Editing a nanobody against a Galerina marginata protein

The target was a plastocyanin-like domain-containing protein from Galerina marginata.

Target sequence, possibly a single domain: MPVRIRIHNASQGDIIQVRFSFRGHRETYSVYPGQTLQRVRVISGTWTTLSFKRRNYNWSSQRFFFTSDGQYINATNYA

Starting nanobody, numbered sequentially along the chain: QVQLQESGGGLVQAGGSLRLSCAASGRTFSINAMGWFRQAPGKEREFVAAIQLIDGNTNYADSVKGRFTISRDNAKNTVYLQMNSLKPEDTAVYYCAAAVATGGGGDVDYWGQGTQVTVSS

Computed backbone of the complex, before any changes:
């Protein structure tokens, strides 16, 4: 069952890319400085890997367990 | 290469409190999230709570929101579950889980042995 989450970039100047698998496909989103993406669809009820990247850095992977709509992720903490 | 050890389970009266601990050892630098699950006899294991170790972001099952609190002590590689206002339906074996993202696929979950929590009416 998918849920919709919010992803924010609190950085002053870095675009943060967010990547994850959804229904067998690789999804990639760009979050601009100060932007919050609303209603990003993710799989709920299982450990889910999200990967984060700023320019000039490697991808950083993190495990999340989503259960409800509206959960908030500050991508800056993971990129 | 991660070992998880739960402690703090036991018998408690309804309305009471317990605090569970889960200490992680081994290659703990690779753990990015920890959580608690529980399994009552004859039922499927269910999610209770999880915490992101880098920033403390938390998530809870609806059935425990407002009663249970997950927290972490990164210096000790330990997570806690404070369980308040316990009900008989909270009776279960509680398992600690640790989630590792490998960066290249093949993500790994680790599980503790479980600790029994029994809530009497």
């Amino acid at each position: 069952m998918p849920v919709r989450i919010r992803i924010h970039n609190a950085s002053q100047g870095d675009i943060i890319q967010v990547r994850f698998s959804f229904r067998g496909h690789r999804e990639t989103y760009s979050v601009y400085p100060g932007q919050t993406l609303q209603r990003v669809r993710v799989i709920s009820g299982t450990w889910t890997t999200l990967s984060f990247k700023r320019r000039n850095y490697n991808w950083s992977s993190q495990r999340f367990f989503f259960t409800s709509d509206g959960q908030y992720i500050n991508a800056t903490n993971y990129a | 290469q991660v070992q998880l050890q739960e402690s703090g389970g036991g018998l408690v009266q309804a309305g009471g409190s317990l605090r569970l601990s889960c200490a992680a050892s081994g290659r703990t630098f690779s753990i990015n999230a920890m959580g608690w699950f529980r399994q009552a006899p004859g039922k499927e294991r269910e999610f209770v709570a999880a915490i992101q170790l880098i920033d403390g972001n938390t998530n809870y099952a609806d059935s425990v929101k407002g009663r249970f609190t997950i927290s972490r002590d990164n210096a000790k590689n330990t997570v806690y579950l404070q369980m308040n206002s316990l009900k008989p339906e909270d009776t279960a074996v509680y398992y600690c889980a640790a989630a590792v993202a490998t960066g290249g696929g093949g993500d790994v979950d680790y599980w503790g042995q479980g600790t029994q929590v029994t809530v009497s009416s």

All structures and binding changes described here were predicted by a computational model, and none was measured.

The first design made the edit D109Y in the nanobody's CDR3, where D109 formed a salt bridge with target R63. Predicted affinity turned out far lower, and the starting nanobody remained the current lead. The complex could not be modelled reliably, plausibly because tyrosine lacks the negative charge that paired with the arginine.

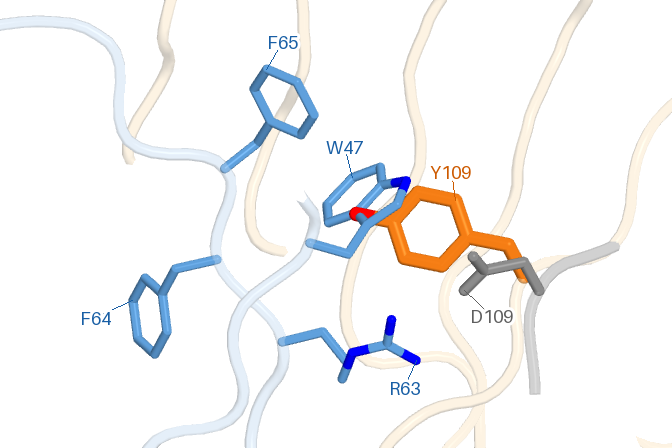
D109Y is overlaid on the earlier pose, with the old side chain gray, the new one orange, and target W47, R63, F64 and F65 blue. These views use one predicted model apiece and draw its polar contacts as dashes; a bond that most other predictions lack is treated as absent in the text.

The next design combined A33V in CDR1 with D55S in CDR2. A33 rested against target W47, while D55 touched and hydrogen-bonded to target N77 and Y78. With both in place, modelled engagement was far worse than the lead's. No dependable pose emerged. Valine may have crowded the tryptophan, or serine may have fallen short of the aspartate's partners.

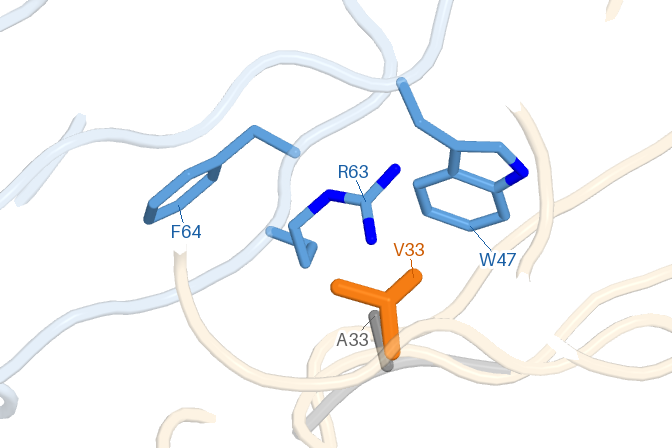
A33V is overlaid on the earlier pose beside target W47, R63 and F64.

F29S changed a CDR1 residue with no lasting target contact. Put simply, it was predicted to make the nanobody stick more tightly, and this design became the current lead. Serine made no lasting contact either, so the interface did not explain the gain.

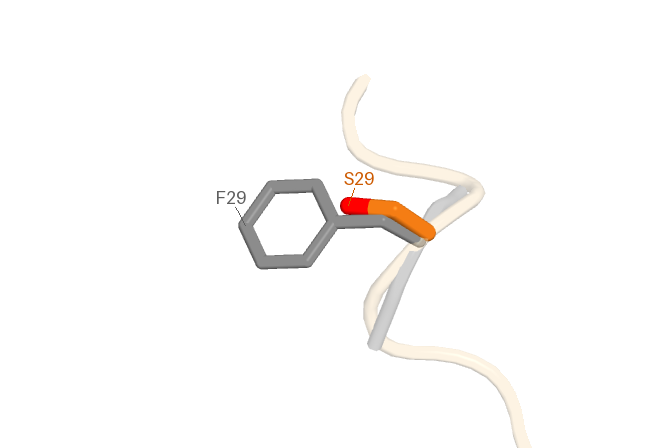
F29S is shown with no target residue near enough to draw.

Q52M in CDR2 came with D107W in CDR3. Q52 hydrogen-bonded to the backbone of target R63 and touched target F64, while D107 hydrogen-bonded to target T49 and formed a salt bridge with R63. Computed affinity fell sharply, and no reliable pose was found. Both edits traded polar partners of R63 for hydrophobic side chains, so either could have been responsible.

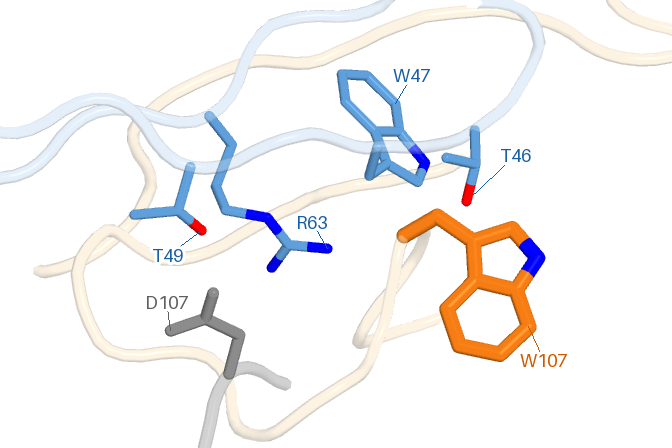
D107W is overlaid on the earlier pose near target T46, W47, T49 and R63.

V100Q and A101S altered neighbours in CDR3. The V100 backbone hydrogen-bonded to target R63, and A101 lay against target S61, Q62 and R63. With these edits, the target was predicted to be engaged far less well. Q100 kept the backbone bond, but S101 touched only R63, and binder N59 lost a hydrogen bond to target T67. The more polar pair may have fitted this strand less snugly.

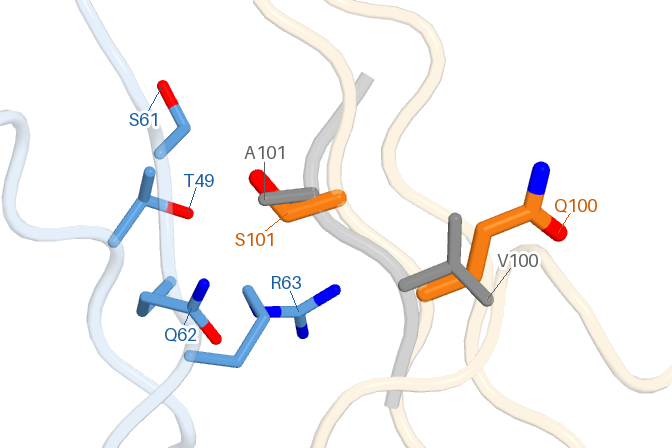
V100Q and A101S appear with target T49, S61, Q62 and R63.

Another design paired N32T in CDR1 with N57L in CDR2. N32 touched target Q62 and R63 and hydrogen-bonded to the R63 backbone, while N57 bonded to the backbone of target Y72. Together they tightened predicted binding, and both joined F29S in the current lead. T32 kept the Q62 contact and the backbone bond, and L57 leaned on target I73. Binder T58 and N59 gained contacts with target Q71, F65 and T67, which may have outweighed packing lost at binder A50 and A101.

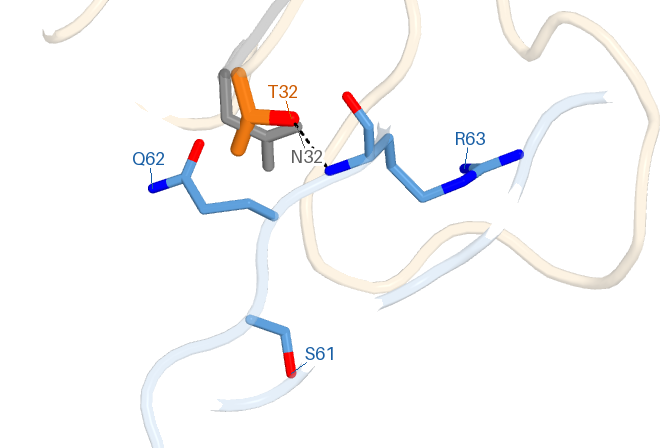
N32T appears beside target S61, Q62 and R63.

D55H replaced the CDR2 aspartate that hydrogen-bonded to N77 and Y78 in a target helix. Predicted affinity came out lower. Histidine touched both residues but bonded only to N77. Despite some new contacts elsewhere, binder Q52, N59 and Y60 lost hydrogen bonds to target R63 or T67, suggesting that the larger ring shifted CDR2.

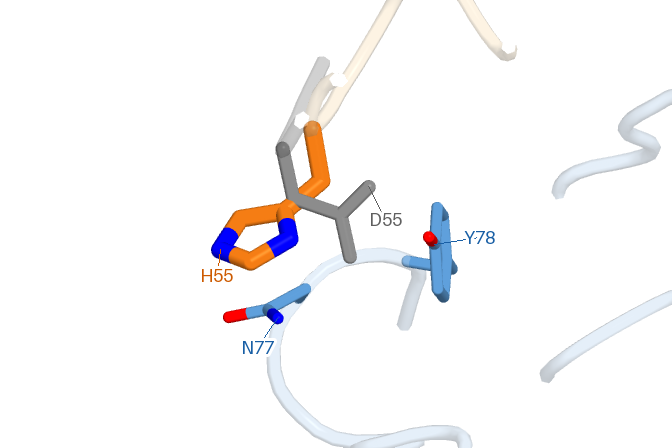
D55H is drawn with target N77 and Y78.

T32N restored the original CDR1 residue, where threonine touched target Q62 and bonded to the backbone of target R63. With asparagine back, modelled engagement was worse than the lead's. It kept both contacts and even added a hydrogen bond to the backbone of target S61. The reversal showed that threonine helped in its own right, although the contacts did not reveal why.

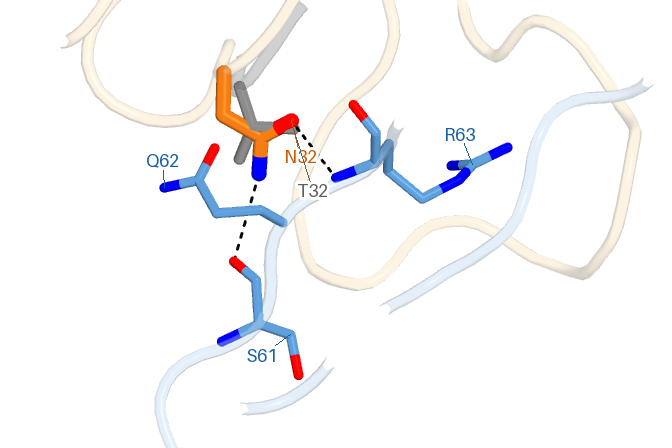
T32N is drawn with target S61, Q62 and R63.

G104I put a branched side chain on a CDR3 glycine that only grazed target R63. The nanobody was expected to stick about as before, and the edit was not kept. Isoleucine also just grazed R63, so its bulk probably found little to grip or disturb.

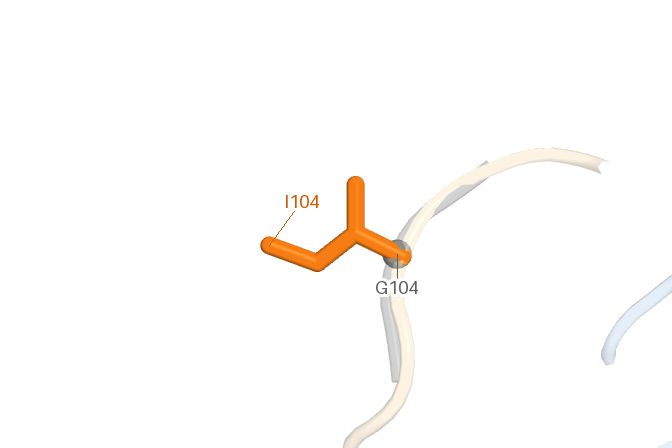
G104I appears with no target residue within drawing distance.

G106A changed a CDR3 glycine whose backbone hydrogen-bonded to target T46. Computed affinity was essentially unchanged, and the lead stood. Alanine kept the bond, presumably because it needed no side chain and there was room for a methyl group.

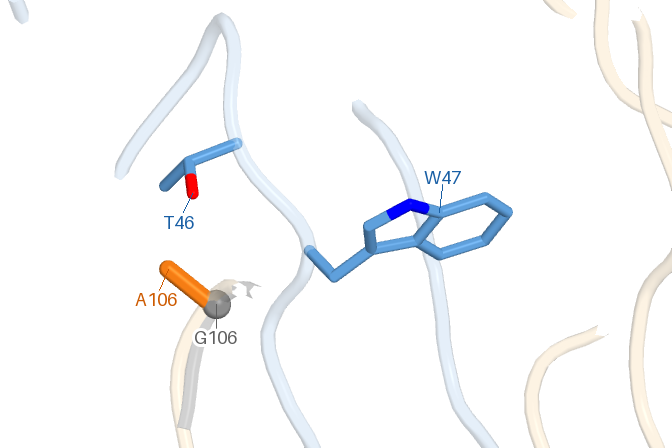
G106A is shown beside target T46 and W47.

A99L and D109N were made together in CDR3, where A99 nestled against target W47 and R63, and D109 paired with the charge of R63. With both present, predicted engagement was far poorer. The nanobody could not be placed with confidence. Crowding by leucine and loss of the salt bridge were both plausible causes, the latter in keeping with D109Y.

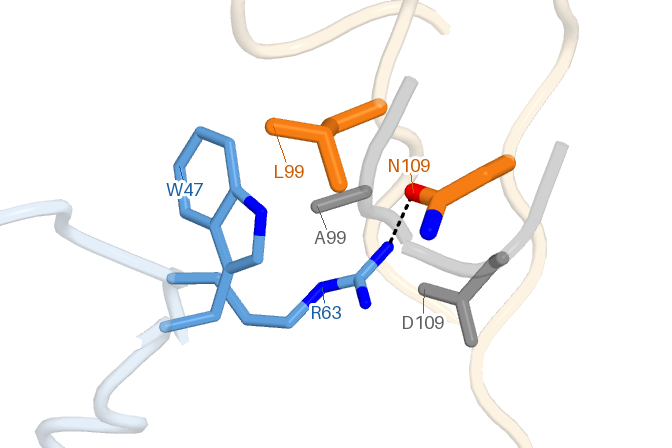
A99L and D109N are shown with target W47 and R63.

L57G removed the CDR2 side chain that leaned on target I73. In the model, the nanobody held on about as tightly as before, and the lead kept leucine. Glycine made no stable contact, and binder T58 and N59 lost interactions, but binder A50, A101 and D107 gained others with target W47, R63 and T49, respectively. These shifts may have cancelled out.

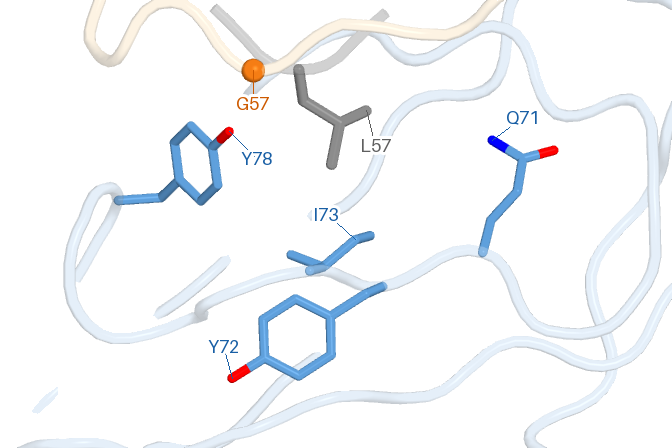
L57G appears with target Q71, Y72, I73 and Y78.

I54F enlarged the CDR2 residue that sat against target Y78. Predicted affinity turned out far lower. Phenylalanine met target N77 instead, and binder K65 lost a hydrogen bond to target S68. Both side chains are hydrophobic, so shape probably made the difference.

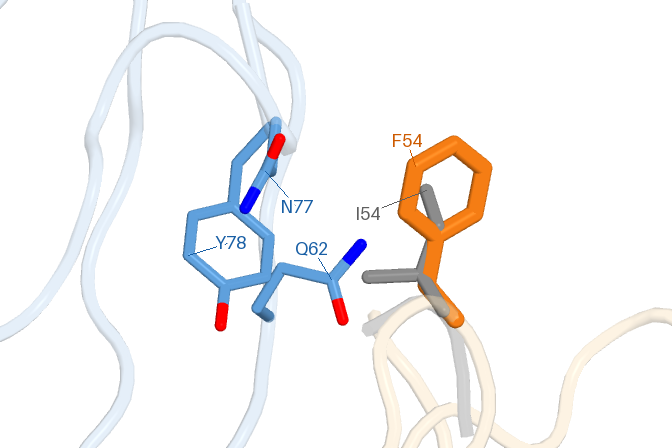
I54F is shown near target Q62, N77 and Y78.

A33D introduced a charge where the CDR1 alanine rested on target W47. With aspartate there, modelled engagement was far worse, and no trustworthy pose emerged. Burying a carboxylate costs it favorable contacts with water, and the extra size may have added to that penalty.

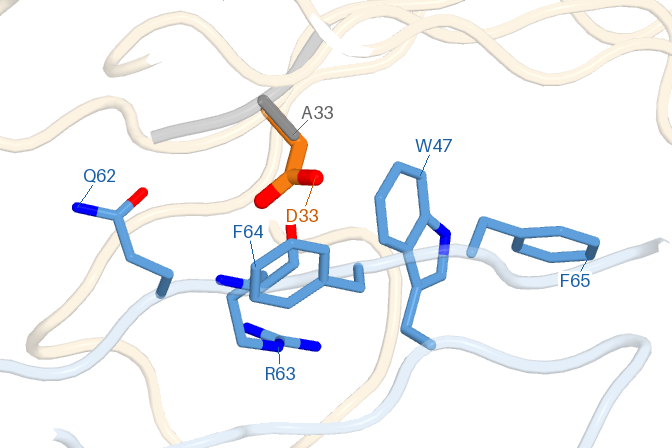
A33D is overlaid on the earlier pose among target W47, Q62, R63, F64 and F65.

A50E in CDR2 accompanied G105N in CDR3. A50 lightly brushed target W47 and F65, and the G105 backbone hydrogen-bonded to target R63. The pair was predicted to make the nanobody stick much less tightly. E50 pressed against F65, while N105 touched target T48 and bonded to the backbone of target T49. CDR3 gained backbone hydrogen bonds, but binder T58 and N59 lost contacts. A charge against the aromatic patch was a likely cause, though the rearranged loop could have contributed.

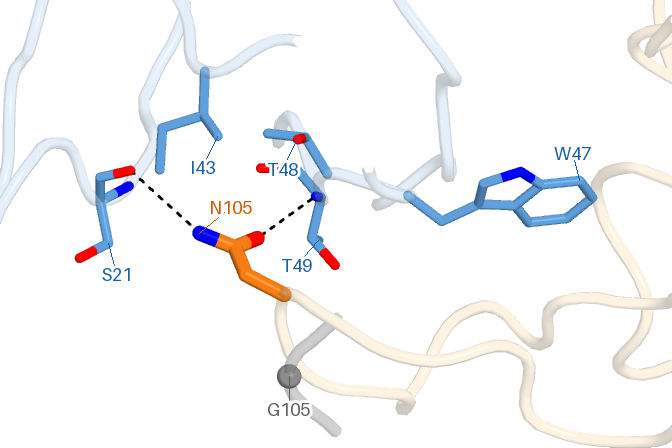
G105N appears with target S21, I43, W47, T48 and T49.

D55Q and L57R changed two CDR2 residues, the first bonded to target N77 and Y78 and the second touching target I73. Computed affinity dropped steeply, with no reliable pose. Since position 57 had tolerated glycine and position 55 had fared poorly with histidine, loss of the aspartate was a reasonable suspect, but a long, charged arginine could also have interfered.

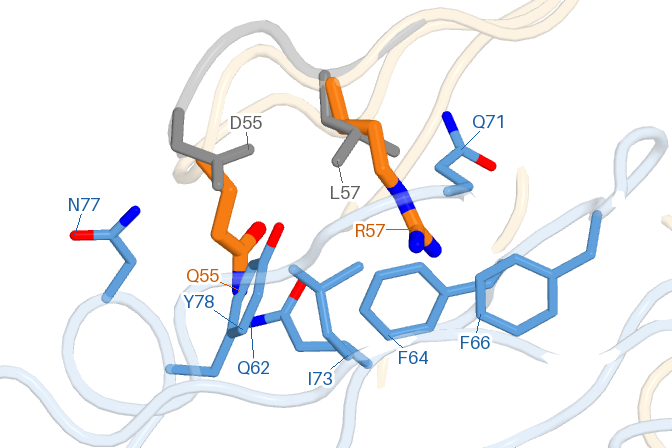
D55Q and L57R are overlaid on the earlier pose near target residues including F64, I73, N77 and Y78.

G105N was then paired with G106Q, replacing CDR3 glycines whose backbones bonded to target R63 and T46, respectively. Predicted engagement was about equal to the lead's, and neither edit was kept. Both new residues only skimmed the target, suggesting that those bonds were dispensable. This also pointed toward A50E as the trouble in the earlier pair, without proving it.

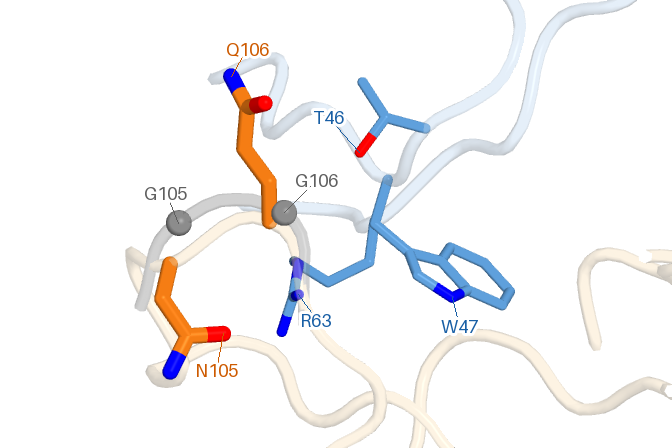
G105N and G106Q are drawn with target T46, W47 and R63.

G103D added an acidic side chain where CDR3 made only glancing contact with target T49 and R63. Put simply, it made predicted binding tighter, and this design became the current lead. D103 itself just brushed target W59. However, binder A101 and D107 settled against R63 and D107 bonded to T49, while binder G105, G106 and D107 gave up backbone hydrogen bonds. The benefit probably came indirectly, through a reseated loop.

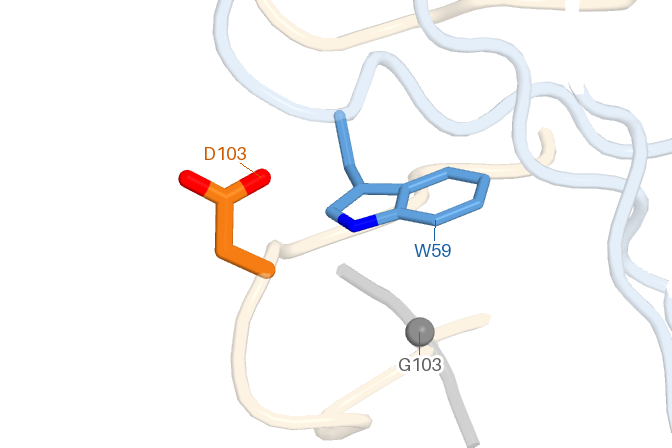
G103D is shown near target W59, with the earlier nanobody overlaid on the new pose.

A33W placed a tryptophan where the CDR1 alanine met target W47. Predicted affinity was far lower, and the complex could not be modelled with confidence. As the valine and aspartate designs had suggested, there seemed to be little room beyond a methyl group.

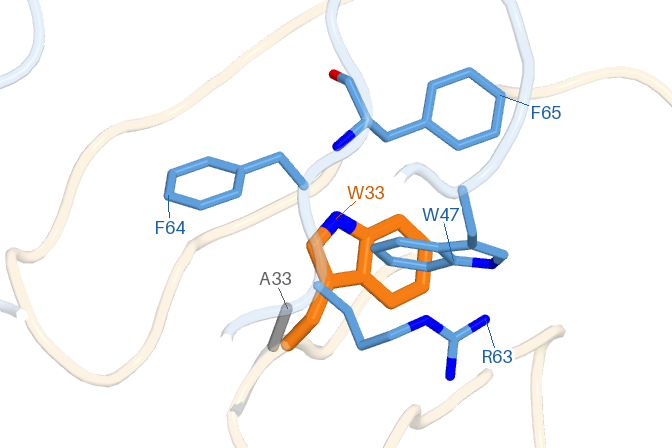
A33W is overlaid on the earlier pose beside target W47, R63, F64 and F65.

The best design overall carried F29S, N32T, N57L and G103D. Its interface was modelled with confidence, and it was predicted to bind far better than the starting nanobody.

Final sequence: QVQLQESGGGLVQAGGSLRLSCAASGRTSSITAMGWFRQAPGKEREFVAAIQLIDGLTNYADSVKGRFTISRDNAKNTVYLQMNSLKPEDTAVYYCAAAVATDGGGDVDYWGQGTQVTVSS

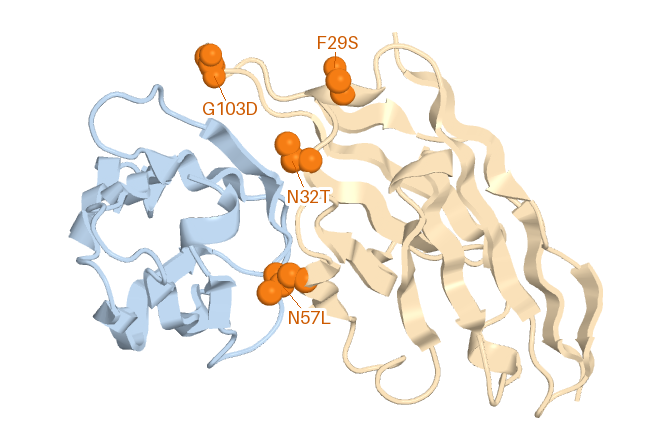
The whole final complex shows the target in pale blue, the nanobody in pale orange, and the side chains changed from the start as orange spheres.

Taken together, the predictions favored a binder that surrounded target R63. Acidic side chains at binder positions 107 and 109 supplied salt bridges, with the clearest evidence for D109. Binder T32 and Q52 bonded to the arginine's backbone, and the small A99 and A101 lay against the residue. Target W47 and F65 formed an aromatic patch covered by binder A33, A50 and A99 and by the framework's F37 and F47, which were never edited. Binder T58, N59 and Y60 hydrogen-bonded along the target loop from F65 to Q71. At the target's N77 and Y78, the preferred binder residues were the branched, hydrophobic I54 and the short, acidic D55.

The predictions also favored serine at binder position 29, threonine over asparagine at 32, and aspartate at 103, while positions 57 and 104 to 106 tolerated some change. They argued against bulk or charge at position 33 and rings at 54 or 55. Mostly on the evidence of paired edits, they also argued against enlarging the other interface alanines or removing the acids that paired with target R63.